Mutations in an antibody Fv designed against a sigma-70 region 2 domain protein

The target was an RNA polymerase sigma-70 region 2 domain-containing protein from Micrococcales.

Target sequence: MSTDNEIIERSRESPGAFAEVFDRHARTVHRYAARRLDAGVADDVMSETFLVAFERRTAFDGSANALPWLLGIATNLIKKHAPLEARAWKGNFQC

Starting Fv, numbered sequentially along each chain: VH: QVQLQQSGAELVRPGTSVKVSCKASGYTFTGYSMEWIKQRPGQGLEWIGVIYPLFGHINYNEKFRVKATLTADKSSSTAYMQLSSLTSDDSAVYFCARFPSPYWGQGTLVTVSA VL: DIVMTQAAPSVPVTPGESVSISCRSSKSLDDIVFLDDVFWFLQRPGQSPQVLIYRTSNRFSGVPDRFSGSGSGTAFTLRISRVEAEDVGVYYCMQYSVSSSTFGSGTRLEIK

Predicted structure:
Amino acid sequence: MSTDNEIIERSRESPGAFAEVFDRHARTVHRYAARRLDAGVADDVMSETFLVAFERRTAFDGSANALPWLLGIATNLIKKHAPLEARAWKGNFQC
Amino acid sequence: QVQLQQSGAELVRPGTSVKVSCKASGYTFTGYSMEWIKQRPGQGLEWIGVIYPLFGHINYNEKFRVKATLTADKSSSTAYMQLSSLTSDDSAVYFCARFPSPYWGQGTLVTVSA
Amino acid sequence: DIVMTQAAPSVPVTPGESVSISCRSSKSLDDIVFLDDVFWFLQRPGQSPQVLIYRTSNRFSGVPDRFSGSGSGTAFTLRISRVEAEDVGVYYCMQYSVSSSTFGSGTRLEIK
């Protein structure tokens, strides 16, 4: 099995590879957000986490496990959305 | 060489719809987002929304949530924006722009005339 | 929503002088999510906007070094040294994020 670093490195030239990072970690990131926010806002935080990670995939530190990095992004997004406001997302996030 | 080629000018009647295309070349289409921007004559730039072709995610400026529909076709590397229920306020130049490393299309003039 | 304010609608300048164009955000952009991700664009008459600066202070490829950007938090500045006639146009700041973007109202650079 490829490590998260190997997948993220591959995604630099083949962006579709990044979908595997989402498939591996989306439930964990969602649960992390849902413990801290309402369900609709938690969905938004999960989606935004992976968009931020995708755009900044070249800044990833090379760890075999990307989950700490993804949860770091999610934590900052939770601070931005909590307790009062959440952005509405349109569209479906496909995995 | 990155290029965004937009469809040609449109002259349309109020109450109809129009679909503007933005054909991308010179880069991997799914690696970037595509934003759409409105500019009325002599006025500033107004953000309409963004689409992420890889994921199918779309966010709209609230002002345009009902007016605009963004889509993308990965197989043709083309982004689209449909404007519905056109009024004279929709007469403008519309740009597509790639982000976060920006390149802009040439703009599409939409003129809504009774 | 974030509002980007360019207080000066126009700035007159003498060729060869330096000028600064200001942009303020309604909310601090100094965090891991926003990262002070502010762009500066120039729109010359009859043309599409072109990027000058990304992420507050980085010149886009091919942009002359007389253009520089600075700032953080809520205050951002584009500086143009040794202004040339080709610099005439409207300058826009833009706050960028993955979920939304916001343009400033624009500042017209005019040769006096």

All structures and binding outcomes described here were computed, and no affinity measurement supports them.

Candidate 1 combined heavy-chain Gly31→Ser and Ile58→Thr with light-chain Ile32→Phe and Val98→His, and predicted affinity fell far below that of the starting design. Light-chain Val98, in CDR-L3, had rested against target Glu48, Leu51, Val52 and Glu55, while light-chain Ile32, in CDR-L1, had met target Arg56 and Asn76. Larger rings may have fitted these sites poorly, but the complex could not be modelled reliably.

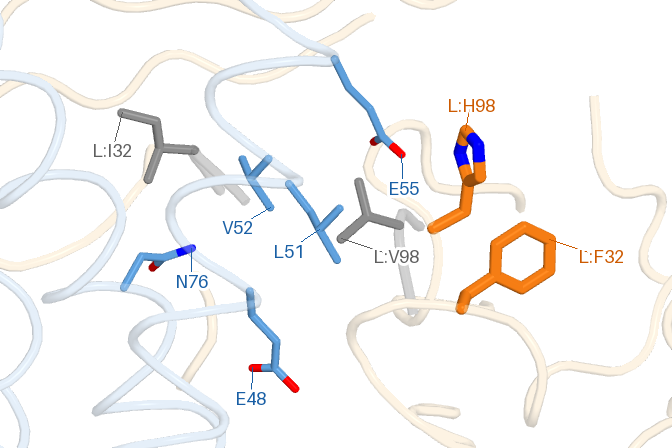
Light-chain Val98→His and Ile32→Phe near target Glu48, Leu51, Val52, Glu55 and Asn76, with old side chains gray, new ones orange and target residues blue. Here and below, any dashes link polar atoms that lie close in one sampled model; some don't hold up in repeat predictions, and the text doesn't count them.

Candidate 2 paired heavy-chain Leu54→His with light-chain Ile32→Phe, and the modelled interaction became much weaker. Heavy-chain Leu54, in CDR-H2, had covered target Pro15, Gly16 and Phe54, a nonpolar patch, and the more polar histidine lost Pro15. Light-chain Phe32 moved to target Lys80 as the Fv repositioned. A new salt bridge from light-chain Asp37 to target Arg56 apparently could not compensate for the loss of backbone hydrogen bonds to that arginine.

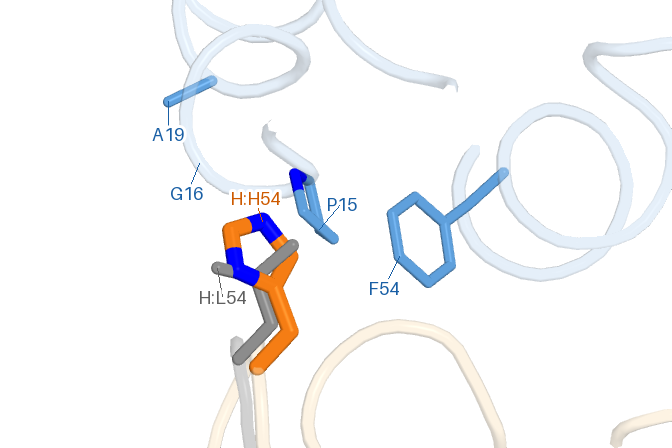
Heavy-chain Leu54→His beside target Pro15, Gly16 and Phe54.

In candidate 3, heavy-chain Leu54→Met and light-chain Phe34→Leu were predicted to be severely damaging. Methionine retained the contacts of leucine. Light-chain Leu34 added target Asn76, Leu77 and a backbone hydrogen bond to Arg56 to its existing Lys80 contact, but the Fv moved and its neighbours Ile32 and Val33 lost Asn76 and Leu77, respectively. This exchange did not readily explain so large a decline.

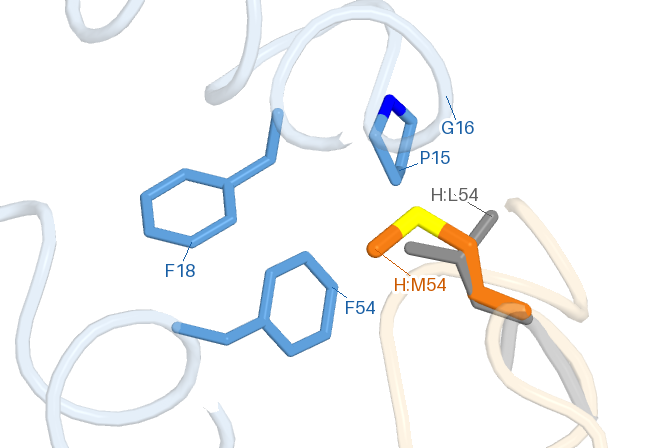
Heavy-chain Leu54→Met beside target Pro15, Gly16 and Phe54.

Candidate 4 introduced light-chain Tyr96→Arg and Val98→Ile, and predicted affinity rose sharply. Light-chain Tyr96 had lain against target Glu55 and hydrogen-bonded to it, whereas arginine formed a salt bridge with the carboxylate. Light-chain Ile98 kept only target Glu48 and Val52. The binding orientation also changed, and light-chain Phe34 took over a backbone hydrogen bond to target Arg56 from Val33. The new charge pair was the likeliest source of the gain, although neither mutation was tested alone. Both were carried forward in what became the best design so far.

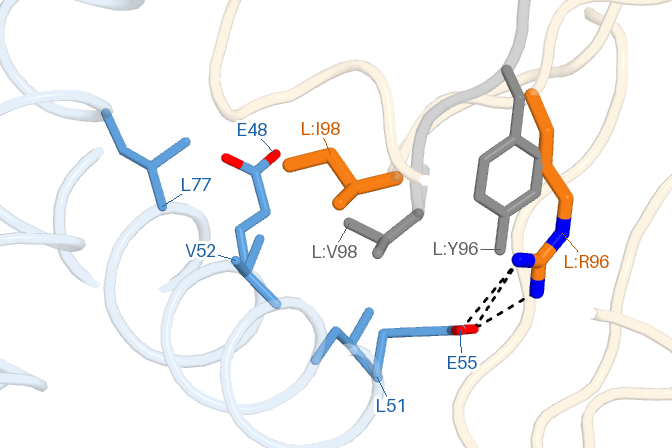
Light-chain Val98→Ile and Tyr96→Arg near target Glu48, Leu51, Val52 and Glu55.

With light-chain Ile32→Asp and Ile98→His in candidate 5, the modelled interaction weakened. Light-chain Ile32 had by then been nestled against target Val52, Ile73 and Asn76, with its backbone bonded to Arg56. Aspartate, a poor match for such a largely nonpolar surface, made no lasting contact. Light-chain His98 still reached target Glu48 and Val52 and added Leu51, so any cost there was less visible.

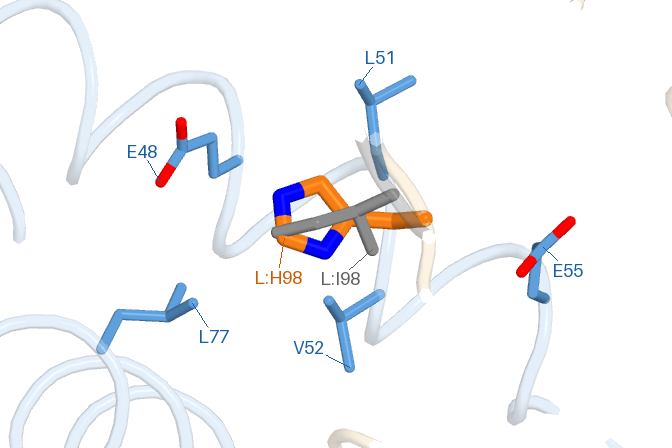
Light-chain Ile98→His among target Glu48, Leu51 and Val52.

Candidate 6 carried heavy-chain Gly31→Tyr and Leu54→Ser with light-chain Phe34→His and Leu35→Gln. Predicted affinity dropped steeply, and no dependable structure emerged. Three hydrophobic residues that had touched the target became polar, while a large ring replaced a CDR-H1 glycine lying just off target Pro15, Phe54 and Arg57. Either lost nonpolar contact or crowding could have been responsible.

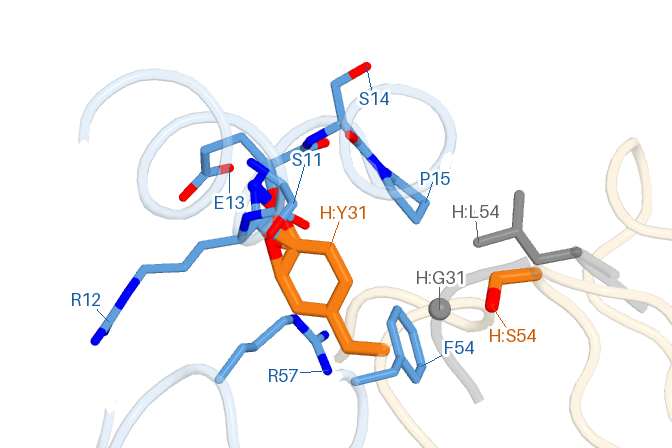
Heavy-chain Gly31→Tyr and Leu54→Ser near target Pro15, Phe54 and Arg57.

For candidate 7, heavy-chain Thr28→Tyr and light-chain Asp31→Met were predicted to be damaging. The tyrosine preserved threonine's contact with target Pro15 and extended to Glu13. Light-chain Asp31 had lain against target Lys80, but methionine did not engage the target. Removing an acidic neighbour of that lysine may have cost more than the ring supplied.

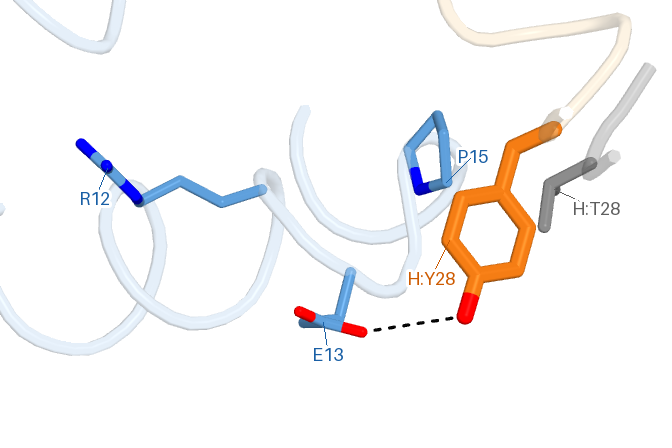
Heavy-chain Thr28→Tyr beside target Glu13 and Pro15.

Candidate 8 contained heavy-chain Thr28→Trp and light-chain Asp31→Glu, Arg96→Phe and Ile98→Val, and its modelled interaction was far weaker. The Fv could not be placed with any certainty. Phenylalanine could offer target Glu55 neither a positive charge nor a side-chain hydrogen bond, which made the loss of light-chain Arg96 a plausible cause, though not an isolated one.

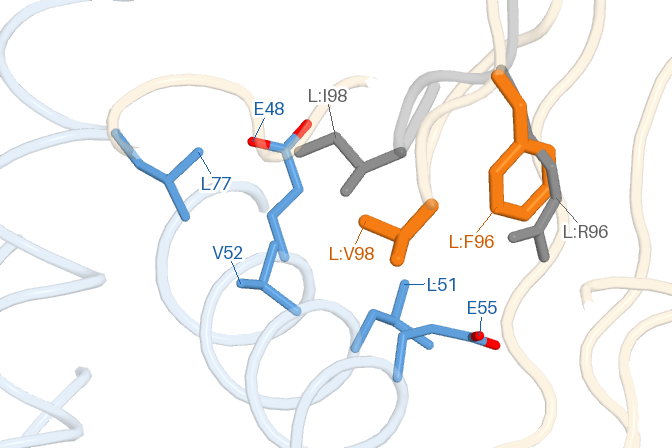
Light-chain Ile98→Val and Arg96→Phe near target Glu48, Val52 and Glu55.

Heavy-chain Gly31→Asn and Phe55→Leu were joined by light-chain Ile32→Arg and Phe34→Tyr in candidate 9, for which predicted affinity fell greatly. The asparagine met target Pro15 and hydrogen-bonded to Arg57, but heavy-chain Leu55 left target Leu51 and Phe54 for Phe22. Light-chain Arg32 disengaged and Tyr34 only grazed the target, so both backbone bonds from these positions to target Arg56 disappeared. Losses in both chains probably outweighed the new bond.

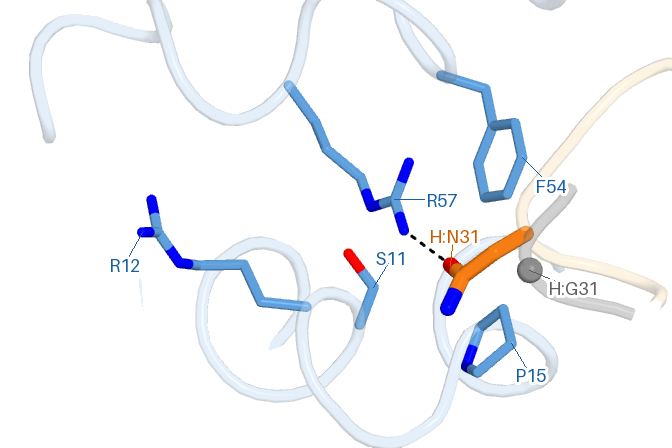
Heavy-chain Gly31→Asn beside target Pro15, Phe54 and Arg57.

Candidate 10 made the heavy-chain mutations Leu54→Ile and Phe55→Ile, which weakened the modelled interaction. Ile54 kept target Phe54 but lost Pro15, and Ile55 kept target Leu51 while trading Phe54 for Phe22 and Ser47. Heavy-chain His57 gained a contact with target Ser47, but heavy-chain Tyr52 lost its hydrogen bond to target Glu55. Both new side chains were hydrophobic, suggesting that shape also mattered in CDR-H2.

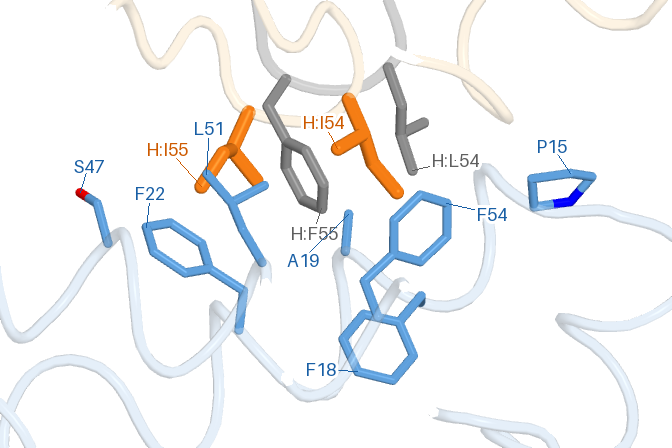
Heavy-chain Leu54→Ile and Phe55→Ile near target Pro15, Phe22, Ser47, Leu51 and Phe54.

At the same positions, heavy-chain Leu54→Phe and Phe55→Ser in candidate 11 were predicted to be highly damaging. No trustworthy arrangement of the complex was obtained. Serine was presumably too small and polar to cover target Leu51 and Phe54, and a ring placed one residue earlier did not make up for it.

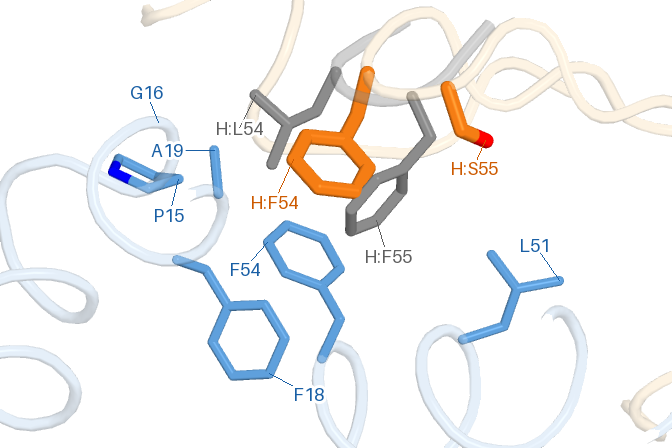
Heavy-chain Leu54→Phe and Phe55→Ser near target Pro15, Leu51 and Phe54.

Candidate 12 combined heavy-chain Ile58→Thr with light-chain Ile32→Leu, Asn58→Glu and Ile98→Val, and predicted affinity rose. Position 58 of each chain stayed out of regular contact with the target. Light-chain Leu32 gave up the isoleucine's contacts and lay against target Lys80, showing that those contacts were replaceable. The restored light-chain Val98 added target Leu51 to Glu48 and Val52, and neighbouring Ser99 settled against Glu48. A closer CDR-L3 fit may have helped, but the contributions could not be separated. All four mutations were retained, making this the best design so far.

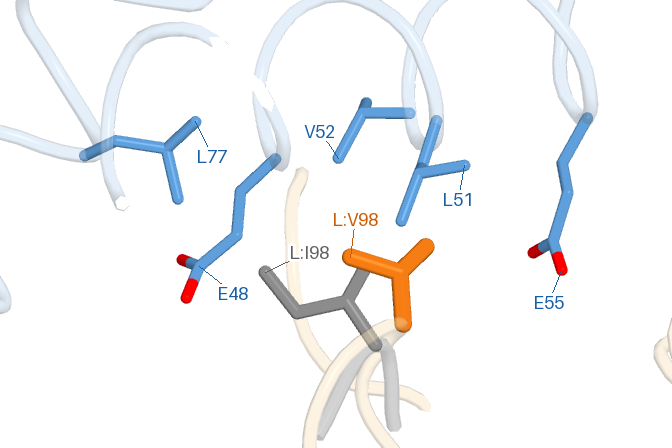
Light-chain Ile98→Val among target Glu48, Leu51 and Val52.

In candidate 13, heavy-chain Phe55→Val and His57→Tyr accompanied light-chain Phe34→Tyr and Ser99→Asp, and the modelled interaction weakened markedly. Heavy-chain Val55 no longer reached target Leu51 or Phe54, although Tyr57 maintained histidine's contact with Leu51. Light-chain Tyr34 touched target Ile73 but lost the backbone bond to Arg56. Light-chain Ser99 had hydrogen-bonded to target Glu48, whereas aspartate put a second negative charge beside it, probably causing repulsion.

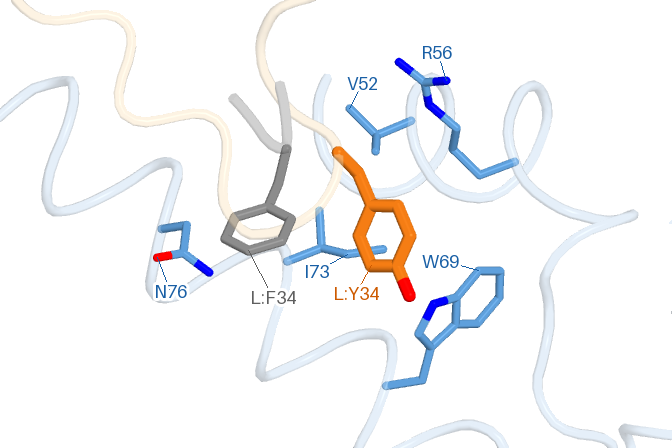
Light-chain Phe34→Tyr near target Arg56 and Ile73.

Candidate 14 brought together heavy-chain Thr28→Tyr, Gly31→Tyr and Leu54→Ile with light-chain Val98→Thr. Predicted affinity was far lower, and the binding mode was unresolved. Two added rings may have crowded the region around target Pro15, while threonine introduced a hydroxyl where valine had met target Leu51 and Val52.

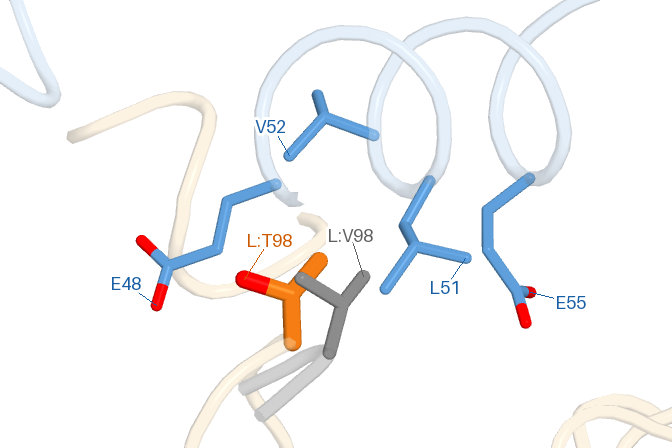
Light-chain Val98→Thr near target Glu48, Leu51 and Val52.

Heavy-chain Gly31→Ser and Ser101→Pro, together with light-chain Phe60→His and Val98→His, were predicted to be very damaging in candidate 15. Heavy-chain position 31 remained peripheral, and heavy-chain 101 and light-chain 60 stayed off the target. Light-chain His98 kept target Leu51 and Val52 and exchanged Glu48 for a hydrogen bond to Glu55. Meanwhile, light-chain Leu35 lost target Asn76 and Leu77, and light-chain Asp36 lost its salt bridge to target Lys80. This loosening of CDR-L1 may have accounted for the decline.

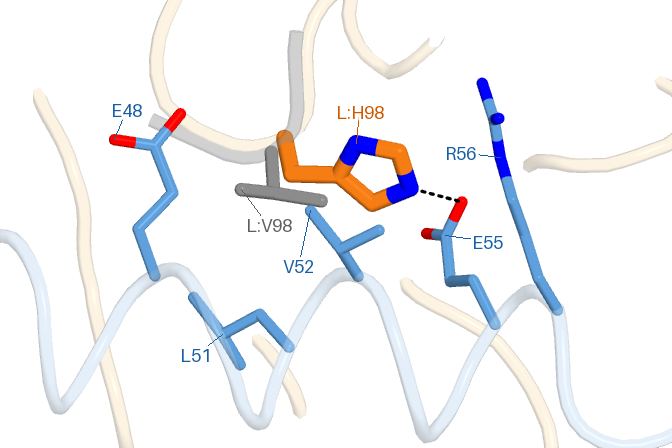
Light-chain Val98→His among target Glu48, Leu51, Val52 and Glu55.

Candidate 16 carried heavy-chain Ser33→Arg and Leu54→Val with light-chain Leu35→Glu and Asp36→Glu, and predicted affinity fell a long way. Light-chain Leu35 had spanned target Val52, Asn76, Leu77 and Lys80, but glutamate only brushed Arg56, probably because a charge suited that partly nonpolar site poorly. Light-chain Glu36 kept aspartate's charge yet lost the Lys80 salt bridge. Heavy-chain Arg33 scarcely met target Glu55, heavy-chain Pro100 lost contact with it, and heavy-chain Val54 no longer touched target Gly16.

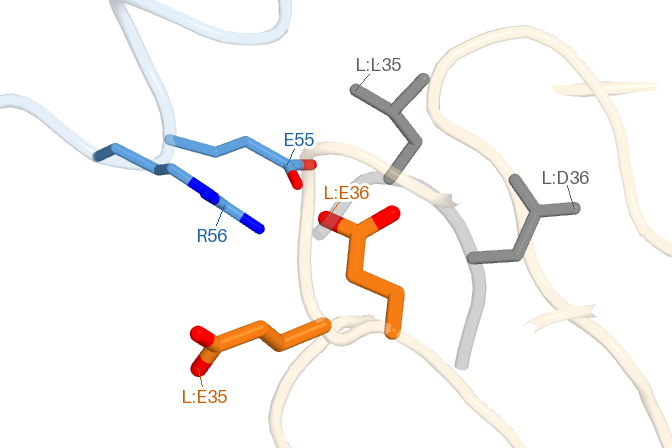
Light-chain Leu35→Glu and Asp36→Glu near target Glu55 and Arg56, with the old binder laid onto the new pose.

With heavy-chain Leu54→Tyr and light-chain Phe34→Asp, Arg96→Val and Val98→Gly, candidate 17 had a much weaker modelled interaction. No credible complex was found. The light-chain mutations removed the charge partner of target Glu55 and the side chain covering target Leu51 and Val52, so CDR-L3 had probably lost much of its hold.

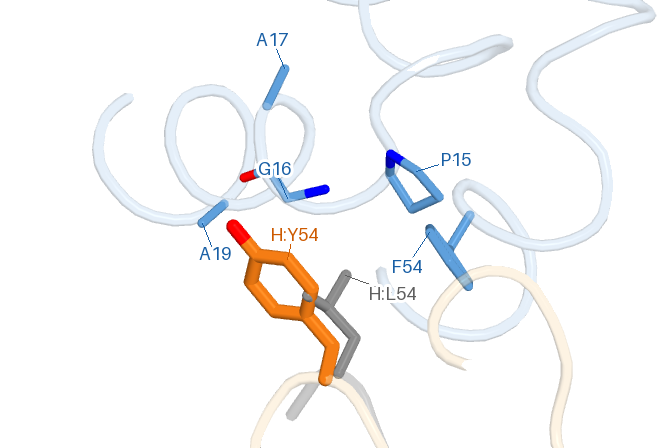
Heavy-chain Leu54→Tyr near target Pro15, Gly16 and Phe54, with the variant laid onto the earlier design's pose.

Candidate 12 was the best design overall, with a confidently modelled interface and a predicted affinity far above that of the start. It differed from the starting Fv by heavy-chain Ile58→Thr and light-chain Ile32→Leu, Asn58→Glu and Tyr96→Arg.

Final sequence: VH: QVQLQQSGAELVRPGTSVKVSCKASGYTFTGYSMEWIKQRPGQGLEWIGVIYPLFGHTNYNEKFRVKATLTADKSSSTAYMQLSSLTSDDSAVYFCARFPSPYWGQGTLVTVSA VL: DIVMTQAAPSVPVTPGESVSISCRSSKSLDDLVFLDDVFWFLQRPGQSPQVLIYRTSERFSGVPDRFSGSGSGTAFTLRISRVEAEDVGVYYCMQRSVSSSTFGSGTRLEIK

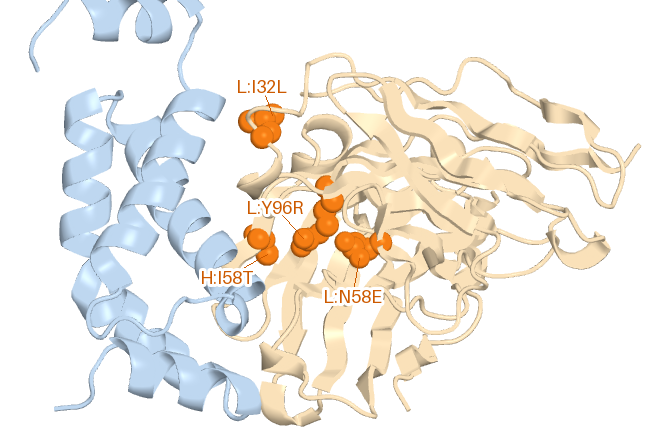
The whole final complex, with the target pale blue, the binder pale orange and side chains that differ from the start shown as orange spheres.

The predictions favored a binder that surrounded target Glu55 with a positive charge from light-chain Arg96, a hydrogen bond from heavy-chain Tyr52 and contact from heavy-chain Pro100. They also favored a small branched hydrophobe at light-chain 98 against target Leu51 and Val52, with a neutral hydrogen-bond donor, light-chain Ser99, beside target Glu48. Heavy-chain Leu54 and Phe55 suited the nonpolar surface formed by target Pro15, Gly16, Leu51 and Phe54, and every candidate that replaced either fared worse. In CDR-L1, the preferred arrangement had an aliphatic residue at light-chain 32, the Phe34 backbone bonded to target Arg56, Leu35 against target Val52 and Leu77, and Asp36 paired with target Lys80.

Because mutations were always tested in groups, individual preferences remained inferences. With that limit, the predictions argued against removing light-chain Arg96, placing an acid beside target Glu48, putting polar or charged residues at light-chain 32, 35 or 98, replacing light-chain Phe34, and adding bulky rings at heavy-chain 28 or 31.